Student: The target is an SMI1/KNR4 family protein from Eubacteriales, possibly a single domain of it. Its sequence is: MENITLDRLMQAGWTNERNVNIDSIEKIFKEKSIDMPQKIRAFLKQYGMLEIKFKRKMQAIDIDEVIEFNPIKAIGNNLDSEYFRGIFDEYDIDDVVYPIGIANRGNLLMLMTESGTFYRYTDGLLCKDGENIEEMLDCVVGECREPIYFE

The starting design is a 68-residue minibinder: MSKAERAVARLRRKVERDDRIDEDDKSFLLENLDHIERALENNTEGFSAYHRAIEELMFYLASVKAQQ

Predicted complex (target, then binder):
């Protein structure tokens, strides 16, 4: 993990020993019929509910990014298991994603597969941020790793 | 219609339907969306450049809405 990534995480309250109660997140997943695989559960216990604010490396517009590992905001009022199961329908990706947060001030969903691959998504725009937590954090928090964009 | 073209169309509808957006900001957003749409149709840039450009316009729209 790059130093800038770690600095931004720690400034938001993250530590390597972080372990938060996720009962409210589990309740919402159950209410929306969204499974919570063990890797998603483990991720959310360490990173859940963090708000990581920073001045963006490349900005045409002077607005900070806020990475929010908040699946409650990602789900909102309207999304359910059927929505998330359908995200990959257009992309030839044989996998299922689960909500873990929001990026781009709410315009992009942050998603994670059962095996620990991370994506950002909105209708028509998909990118892969990393195949593990460290890669994803260096990409979306540290801004020192490029995502892979899907046509 | 490509997926990126659909994302542009969706963002355009959000801008057009929101009467609270200042006319100058609306013109800026729509002009940039028109540019991206034409560039996509002509396939003049790499796909990652279009994706990042759309993300920047989404940040711009969020900035404009926060001022409402």
């Amino acid at each position: 993990m790059e130093n800038i990534t770690l600095d931004r995480l720690m400034q938001a309250g993250w530590t390597n020993e972080r372990n938060v109660n996720i009962d409210s997140i589990e309740k919402i997943f159950k209410e929306k019929s969204i499974d919570m695989p063990q890797k998603i559960r483990a991720f959310l216990k360490q990173y859940g509910m963090l708000e990581i604010k920073f001045k963006r490396k490349m900005q045409a517009i002077d607005i900070d990014e806020v990475i929010e590992f908040n699946p409650i905001k990602a789900i909102g009022n309207n999304l359910d298991s059927e929505y998330f199961r359908g995200i990959f329908d257009e992309y030839d990706i044989d996998d299922v994603v689960y909500p873990i947060g929001i990026a781009n001030r709410g315009n992009l969903l942050m998603l994670m597969t059962e095996s620990g691959t991370f994506y950002r998504y909105t209708d028509g725009l998909l990118c892969k941020d990393g195949e593990n937590i460290e890669e994803m954090l260096d990409c979306v928090v540290g801004e020192c790793r490029e995502p892979i964009y899907f046509e | 219609m490509s997926k990126a073209e659909r994302a542009v169309a969706r963002l355009r509808r959000k801008v057009e339907r929101d009467d609270r957006i200042d006319e100058d900001d609306k013109s800026f957003l729509l002009e940039n969306l028109d540019h991206i749409e034409r560039a996509l149709e002509n396939n003049t840039e790499g796909f990652s450049a279009y994706h990042r450009a759309i993300e920047e316009l989404m940040f711009y729209l969020a900035s404009v809405k926060a001022q409402q």

What is the site like?

Tutor: It spans strands and loops. The target offers nonpolar surface at Ile63, Leu108, Leu125 and Tyr149, acids at Glu90 and Asp123, and a positive charge at Arg56. The binder meets these with helices 1 and 3. Every structure and outcome we discuss is predicted, and none is measured.

Student: The first trial is Met58→Ile in helix 3. The binder's methionine lies against target Asn104, Asn107 and Leu108, and its backbone hydrogen-bonds to Asn107. Should we expect a downgrade from the start?

Tutor: Yes, a large one, with no reliable bound arrangement predicted. Isoleucine is also nonpolar, but it is shorter and branches near the backbone, so it probably cannot fit where flexible methionine reaches. The starting design remains the current lead.

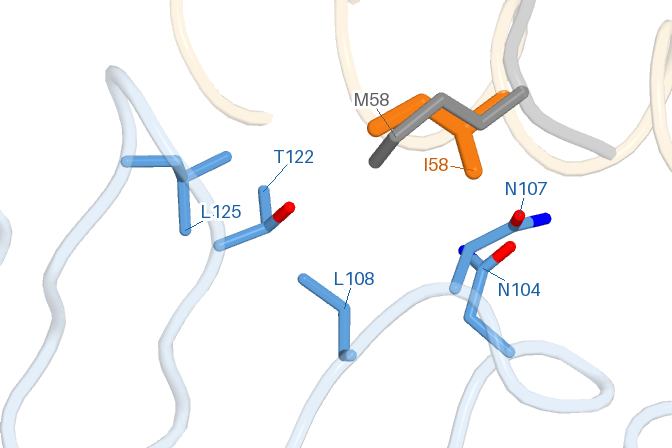
Met58→Ile, with the old side chain gray, the new one orange, and target residues including Asn104, Asn107 and Leu108 blue. The close-ups each come from a single predicted structure, whose polar contacts are dashed; a bond that most other predictions lack is treated as absent in the text.

Student: Next come Arg10→Leu, Ile54→Ala, Glu56→Arg and Phe59→Leu. Arg10 hydrogen-bonds to target Thr122 and Asp123, Ile54 touches target Leu125, Glu56 pairs with target Arg56, and Phe59 nestles among target Arg56, Ile63, Glu65, Asn104 and Arg105. Is this variant predicted to bind more strongly?

Tutor: No, it appears to bind far more weakly, cannot be placed with confidence, and is dropped. Turning a salt bridge into two facing arginines is a plausible cause, though any of the four edits could contribute.

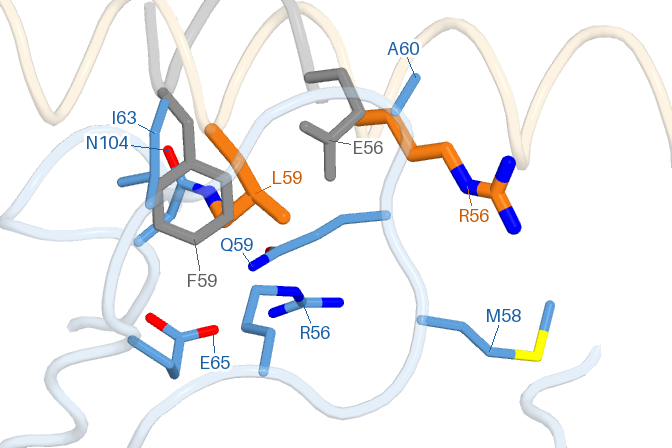
Phe59→Leu and Glu56→Arg near target Arg56, Ile63, Glu65 and Asn104.

Student: Consider His51→Met, Glu55→Arg and Glu56→Ser. His51 touches target Leu125, Leu126 and Tyr149, Glu55 meets target Asn104 and Leu108, and Glu56 has its salt bridge. Can these edits be regarded as beneficial?

Tutor: No, they are predicted to be highly detrimental. Met51 keeps target Leu125 and Tyr149, and Arg55 hydrogen-bonds to that tyrosine. However, Arg55 sits close to target Arg56 and Arg120, while Ser56 only grazes Arg56. Replacing attraction with repulsion at this positive patch probably hurts.

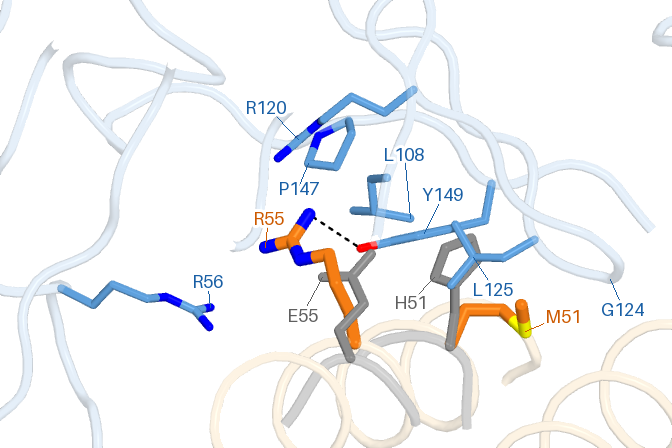
Glu55→Arg and His51→Met with target Arg56, Arg120, Leu125 and Tyr149.

Student: Another trial combines Lys3→Val, His51→Thr, Glu56→Trp and Phe59→His. Lys3, in helix 1, touches target Glu90, Tyr91 and Gly124 and hydrogen-bonds to the backbone of target Glu151; the others sit as described. Should this be considered a downgrade?

Tutor: Yes, a severe predicted downgrade, with no convincing complex. An acid is removed, a nonpolar ring becomes polar, and valine and threonine suit helices poorly. These possible costs cannot be separated here.

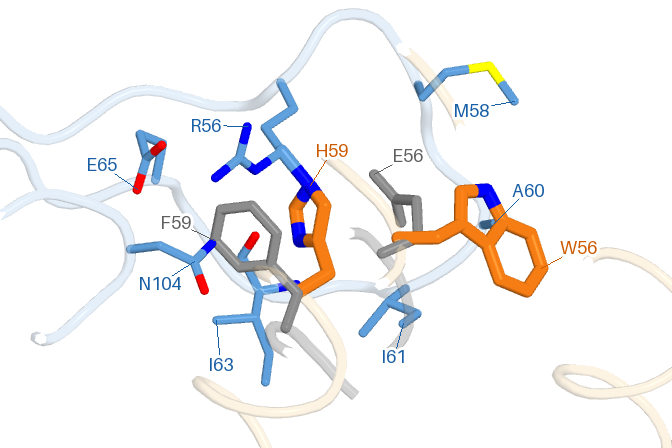
Phe59→His and Glu56→Trp beside target Arg56, Ile61, Ile63 and Glu65.

Student: What about Arg10→His alone? The helix 1 arginine hydrogen-bonds to target Thr122 and the backbone of target Asp123. Is stronger binding predicted?

Tutor: No, it appears weaker, so the arginine stays. His10 still touches target Asp123 but makes neither hydrogen bond, probably because it is too short. Binder Ala7 and Ile54 also lose touch with target Leu125.

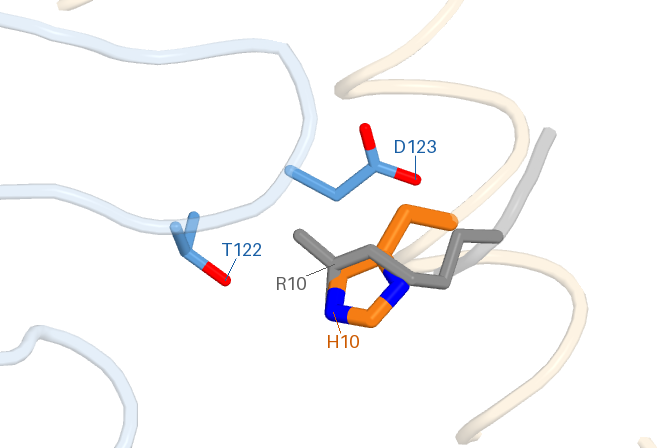
Arg10→His with target Thr122 and Asp123.

Student: Now take Lys3→His, Ser27→Thr, His51→Phe and Ser63→Leu. Lys3 lies by target Tyr91 and Glu151, His51 by target Leu125 and Tyr149, and Ser63 by target Ile63. Ser27, in helix 2, has no lasting contact. Are these edits beneficial for engaging the target?

Tutor: Yes, they are predicted to be, and all four enter the current lead. His3 rests on target Tyr91, Gly124 and Glu151, keeping the backbone hydrogen bond. Phe51 lies against target Leu125 and Tyr149, and Leu63 against target Ile63, while binder Glu55 gains a hydrogen bond to Tyr149. More hydrophobic side chains may suit these nonpolar partners, but no single edit can take the credit.

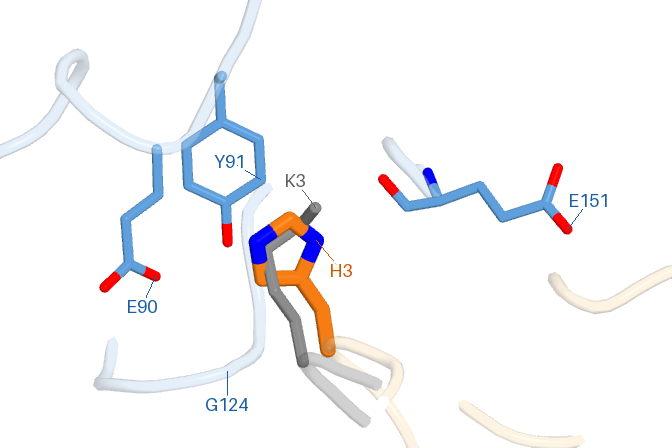
Lys3→His among target Glu90, Tyr91, Gly124 and Glu151.

Student: Glu56→Leu changes just the acid that pairs with target Arg56. Is it a downgrade from the current lead?

Tutor: Yes, a large predicted downgrade, leaving the binder's placement uncertain. Leucine has roughly similar bulk but no charge, which suggests that the salt bridge matters.

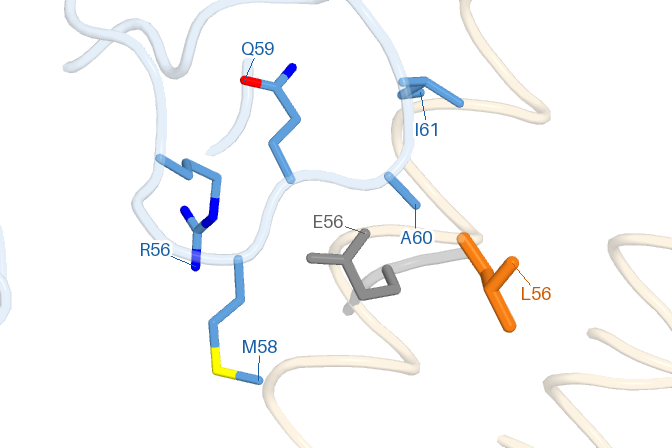
Glu56→Leu near target Arg56, Met58 and Gln59.

Student: Tyr50→Ile alters a helix 3 residue with no stable target contact. Is this variant predicted to bind more strongly?

Tutor: Yes, it appears to, and it becomes the current lead. Ile50 makes no stable contact either. Binder Glu55 gains contact with target Leu108 while some other contacts fade, so the interface does not readily explain the gain. An effect on the binder's own helix packing is possible.

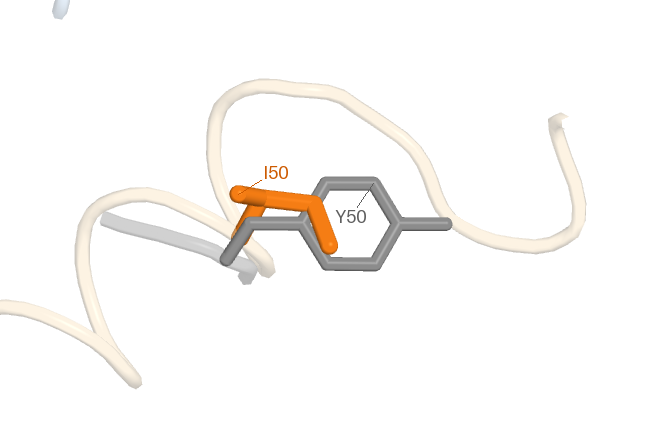
Tyr50→Ile, with no target residue close enough to be drawn.

Student: Next are His3→Ile, Phe51→Tyr, Glu55→Ser and Phe59→Trp. His3 hydrogen-bonds to target Glu90 and Glu151, and Phe51 covers target Leu125 and Tyr149. Glu55 now forms a salt bridge with target Arg120, and Phe59 lies by target Arg56, Asn104 and Arg105. Can we regard this set as beneficial?

Tutor: No, it is computed to be very detrimental, with no trustworthy bound structure. Lost polar bonds and crowding by the larger rings could both contribute.

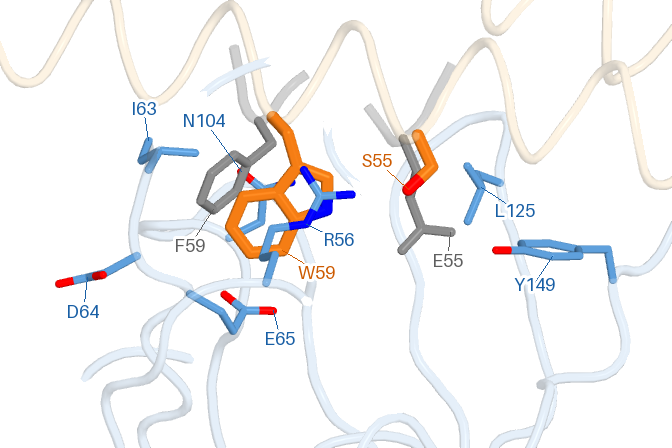
Phe59→Trp and Glu55→Ser with target Arg56, Glu65, Asn104 and Tyr149.

Student: Met58→Ile comes up again, now in the current lead, where the methionine still touches target Asn104, Asn107 and Leu108. Should it count as a downgrade here?

Tutor: Yes, a predicted downgrade, though milder than before. Ile58 touches only target Asn107 and lacks the backbone hydrogen bond, and binder Glu55 loses its backbone bond to target Asn104. This supports the idea that methionine's reach and shape matter.

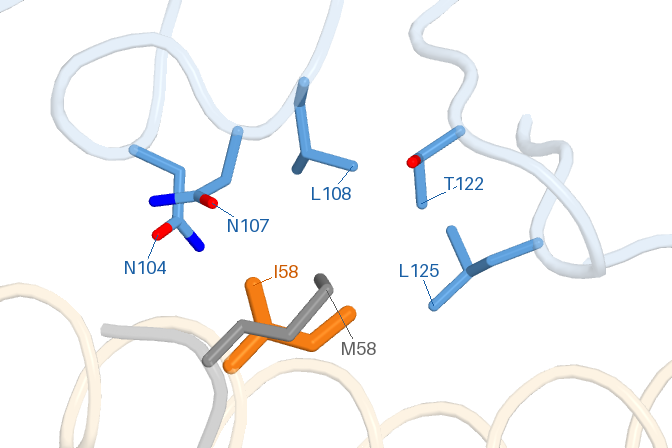
Met58→Ile beside target Asn104, Asn107, Leu108 and Thr122.

Student: Suppose Met58→Ile comes with Ala9→Asn and Glu55→Asp. Ala9 has no regular partner, while Glu55 engages target Asn104, Leu108, Arg120 and Tyr149. Is tighter binding expected?

Tutor: No, it is predicted to be far weaker. Asp55 keeps only target Tyr149, Ile58 keeps only target Asn107, and binder Glu56 loses its salt bridge. Since this fares worse than Met58→Ile alone, the shorter acid may add a cost, although Asn9 cannot be excluded.

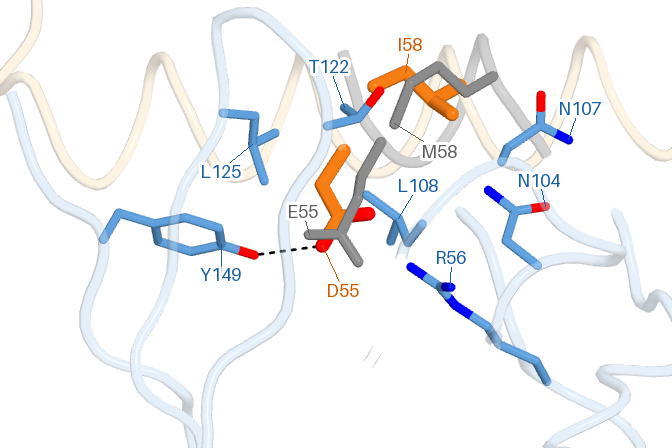
Glu55→Asp and Met58→Ile near target Asn104, Asn107, Leu108 and Tyr149.

Student: His3→Asn replaces the ring that lies against target Tyr91 and Gly124 and hydrogen-bonds to target Glu90 and Glu151. Is that beneficial?

Tutor: No, it is modelled as detrimental. Asn3 retains most of those contacts, including the bond to the target's Glu151 backbone, but loses Glu90. Histidine's larger ring may span these partners better.

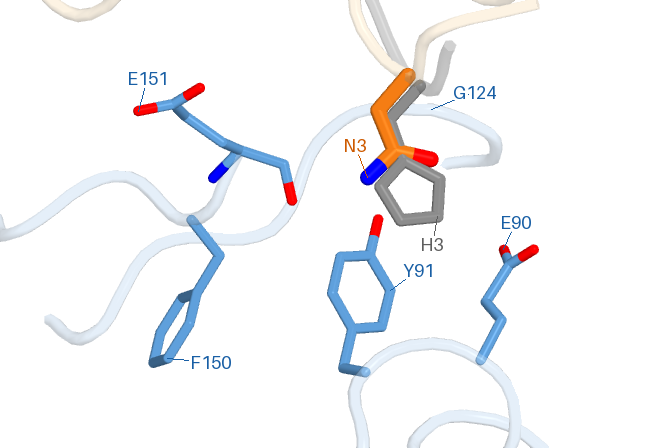
His3→Asn with target Glu90, Tyr91, Gly124 and Glu151.

Student: Glu56→Asp shortens the acid that pairs with target Arg56 and touches the target's Met58. Should we consider it a downgrade?

Tutor: No, it is essentially a lateral move in the predictions, and the current lead keeps glutamate. Asp56 preserves the salt bridge and touches target Gln59 instead of Met58. Charge seems to matter more than length here.

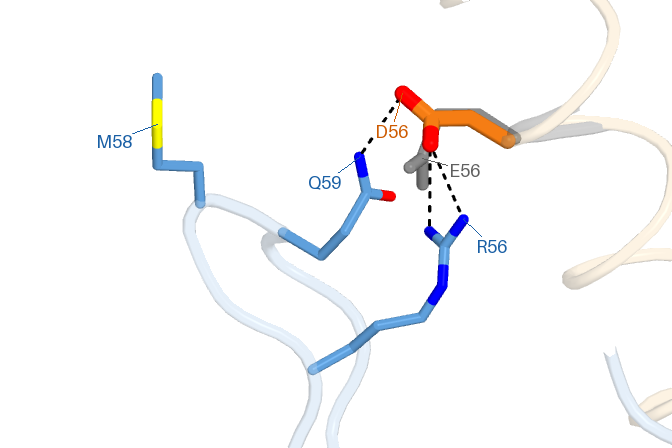
Glu56→Asp beside target Arg56, Met58 and Gln59.

Student: Then come Ala9→Asn, Arg10→His and Phe47→Met. Ala9 has no regular contact, Arg10 bonds to target Thr122 and Asp123, and Phe47, in helix 3, rests on target Tyr149 and Glu151. Is this variant predicted to bind more strongly?

Tutor: Yes, it appears to, and all three edits join the current lead. Asn9 has no regular contact either, His10 touches target Asp123, and Met47 touches target Glu151. Binder Lys14 gains a hydrogen bond to target Asn107, Arg6 reaches target Gly124, and Ser48 regains target Tyr149, though His3 loses its bond to target Glu90. Arg10→His alone hurt the starting design, so its companions or the intervening edits may offset or change its effect.

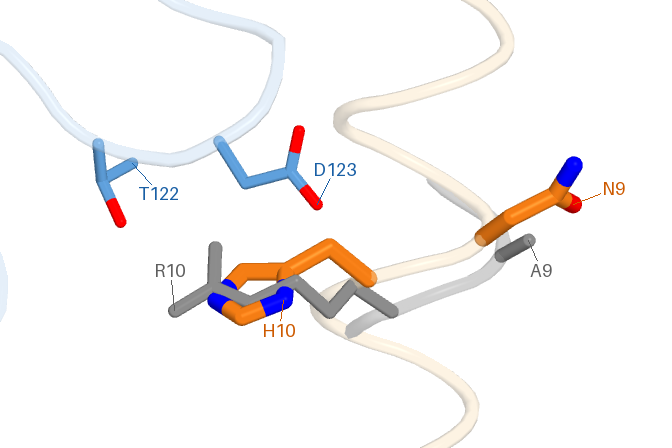
Arg10→His and Ala9→Asn with target Thr122 and Asp123.

Student: Glu16→Lys reverses a helix 1 charge that has no persistent target contact. Can it be regarded as beneficial?

Tutor: No, it is predicted to be inconsequential and is not kept. Lys16 also finds no partner on the target, which probably explains the indifference.

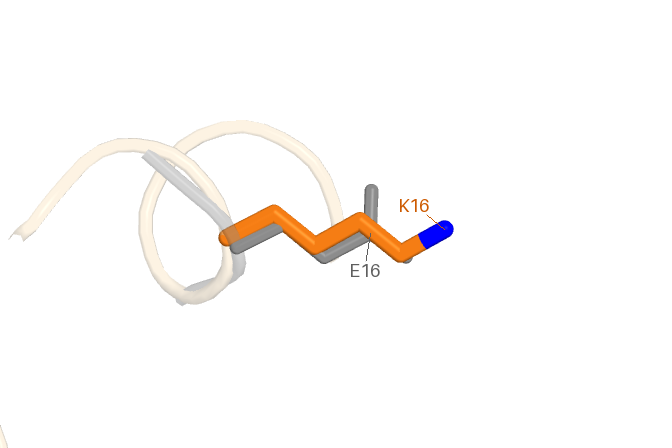
Glu16→Lys, with no target residue near enough to show.

Student: Consider Arg6→Met, Ser48→Trp, Glu55→Tyr and Met58→Lys. Arg6 forms salt bridges with target Glu90 and Asp123, Ser48 touches target Tyr149, Glu55 pairs with target Arg120, and Met58 lies on target Asn107 and Leu108. Is this a downgrade?

Tutor: Yes, a steep one, and the prediction settles on no dependable complex. The edits remove charged partners from both contacting helices, add bulk, and put a charge beside a target leucine. Any of these might be responsible.

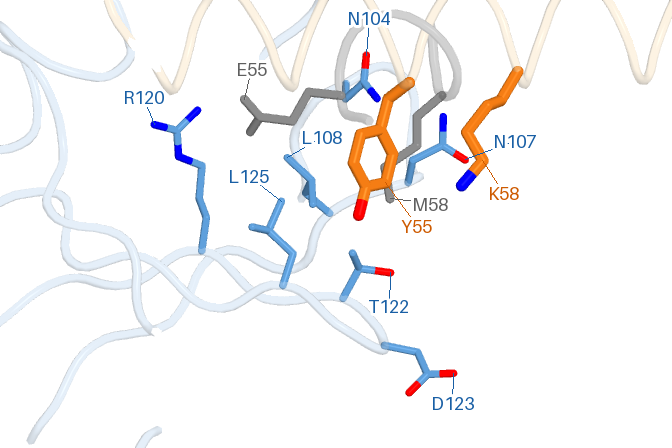
Glu55→Tyr and Met58→Lys among target Asn104, Asn107, Leu108 and Arg120.

Student: Leu61→Tyr changes a helix 3 residue without sustained target contact. Is stronger binding predicted?

Tutor: No, it appears weaker. Tyr61 also stays off the target, but binder Lys14, Ser48 and Phe59 lose contacts with target Asn107, Tyr149 and Ile63, respectively, while binder Met58 and Leu63 gain others. The larger ring may disturb how the helices sit together.

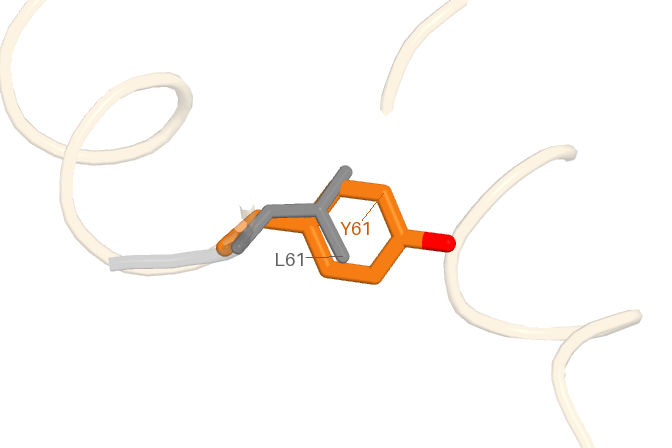
Leu61→Tyr, with no target residue within drawing range.

Student: Glu56→Ala trims the partner of target Arg56 to a methyl group. Is that beneficial for engagement?

Tutor: No, it is predicted to be detrimental, though less so than leucine. Ala56 merely brushes target Ile61, and the missing salt bridge is again the likely cost.

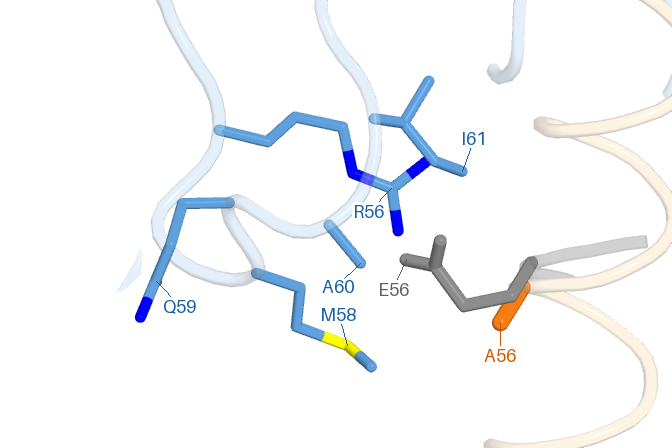
Glu56→Ala near target Arg56, Gln59 and Ile61.

Student: Which design comes out best overall?

Tutor: The one carrying Lys3→His, Ala9→Asn, Arg10→His, Ser27→Thr, Phe47→Met, Tyr50→Ile, His51→Phe and Ser63→Leu. It is predicted to bind far better than the start, with a confidently modelled interface. Its sequence is: MSHAERAVNHLRRKVERDDRIDEDDKTFLLENLDHIERALENNTEGMSAIFRAIEELMFYLALVKAQQ

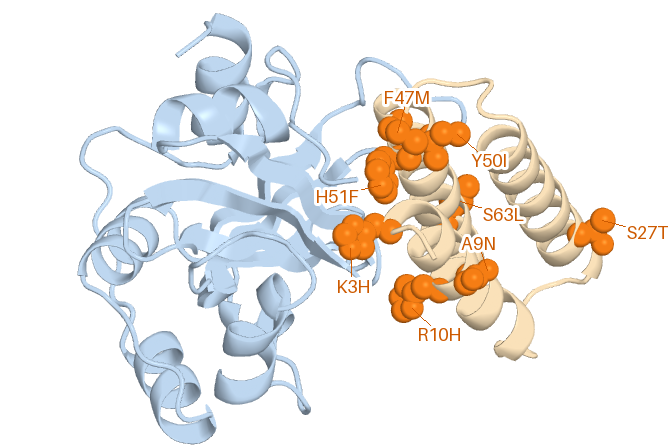
The final complex, with the target pale blue, the binder pale orange, and side chains that differ from the start as orange spheres.

Student: So what does this target want from a binder?

Tutor: The predictions most clearly favor an acid of either length at binder position 56, facing target Arg56, and flexible methionine at 58, against target Asn107 and Leu108. At position 3, beside target Tyr91 and Glu151, they prefer histidine to asparagine.

Combined edits suggest, less firmly, keeping Glu55 for target Arg120 and Tyr149, Arg6 for target Glu90 and Asp123, and Phe59 by target Ile63 and Arg105. They also fit with nonpolar residues at 51 and 63, facing target Leu125 and Ile63. The choice between arginine and histidine at 10 seems to depend on context.

The predictions disfavor neutralizing position 56, placing isoleucine at 58, and probably bringing positive charge near the target's arginines. Residues outside the interface matter too: isoleucine at 50 and leucine at 61 are each favored over tyrosine.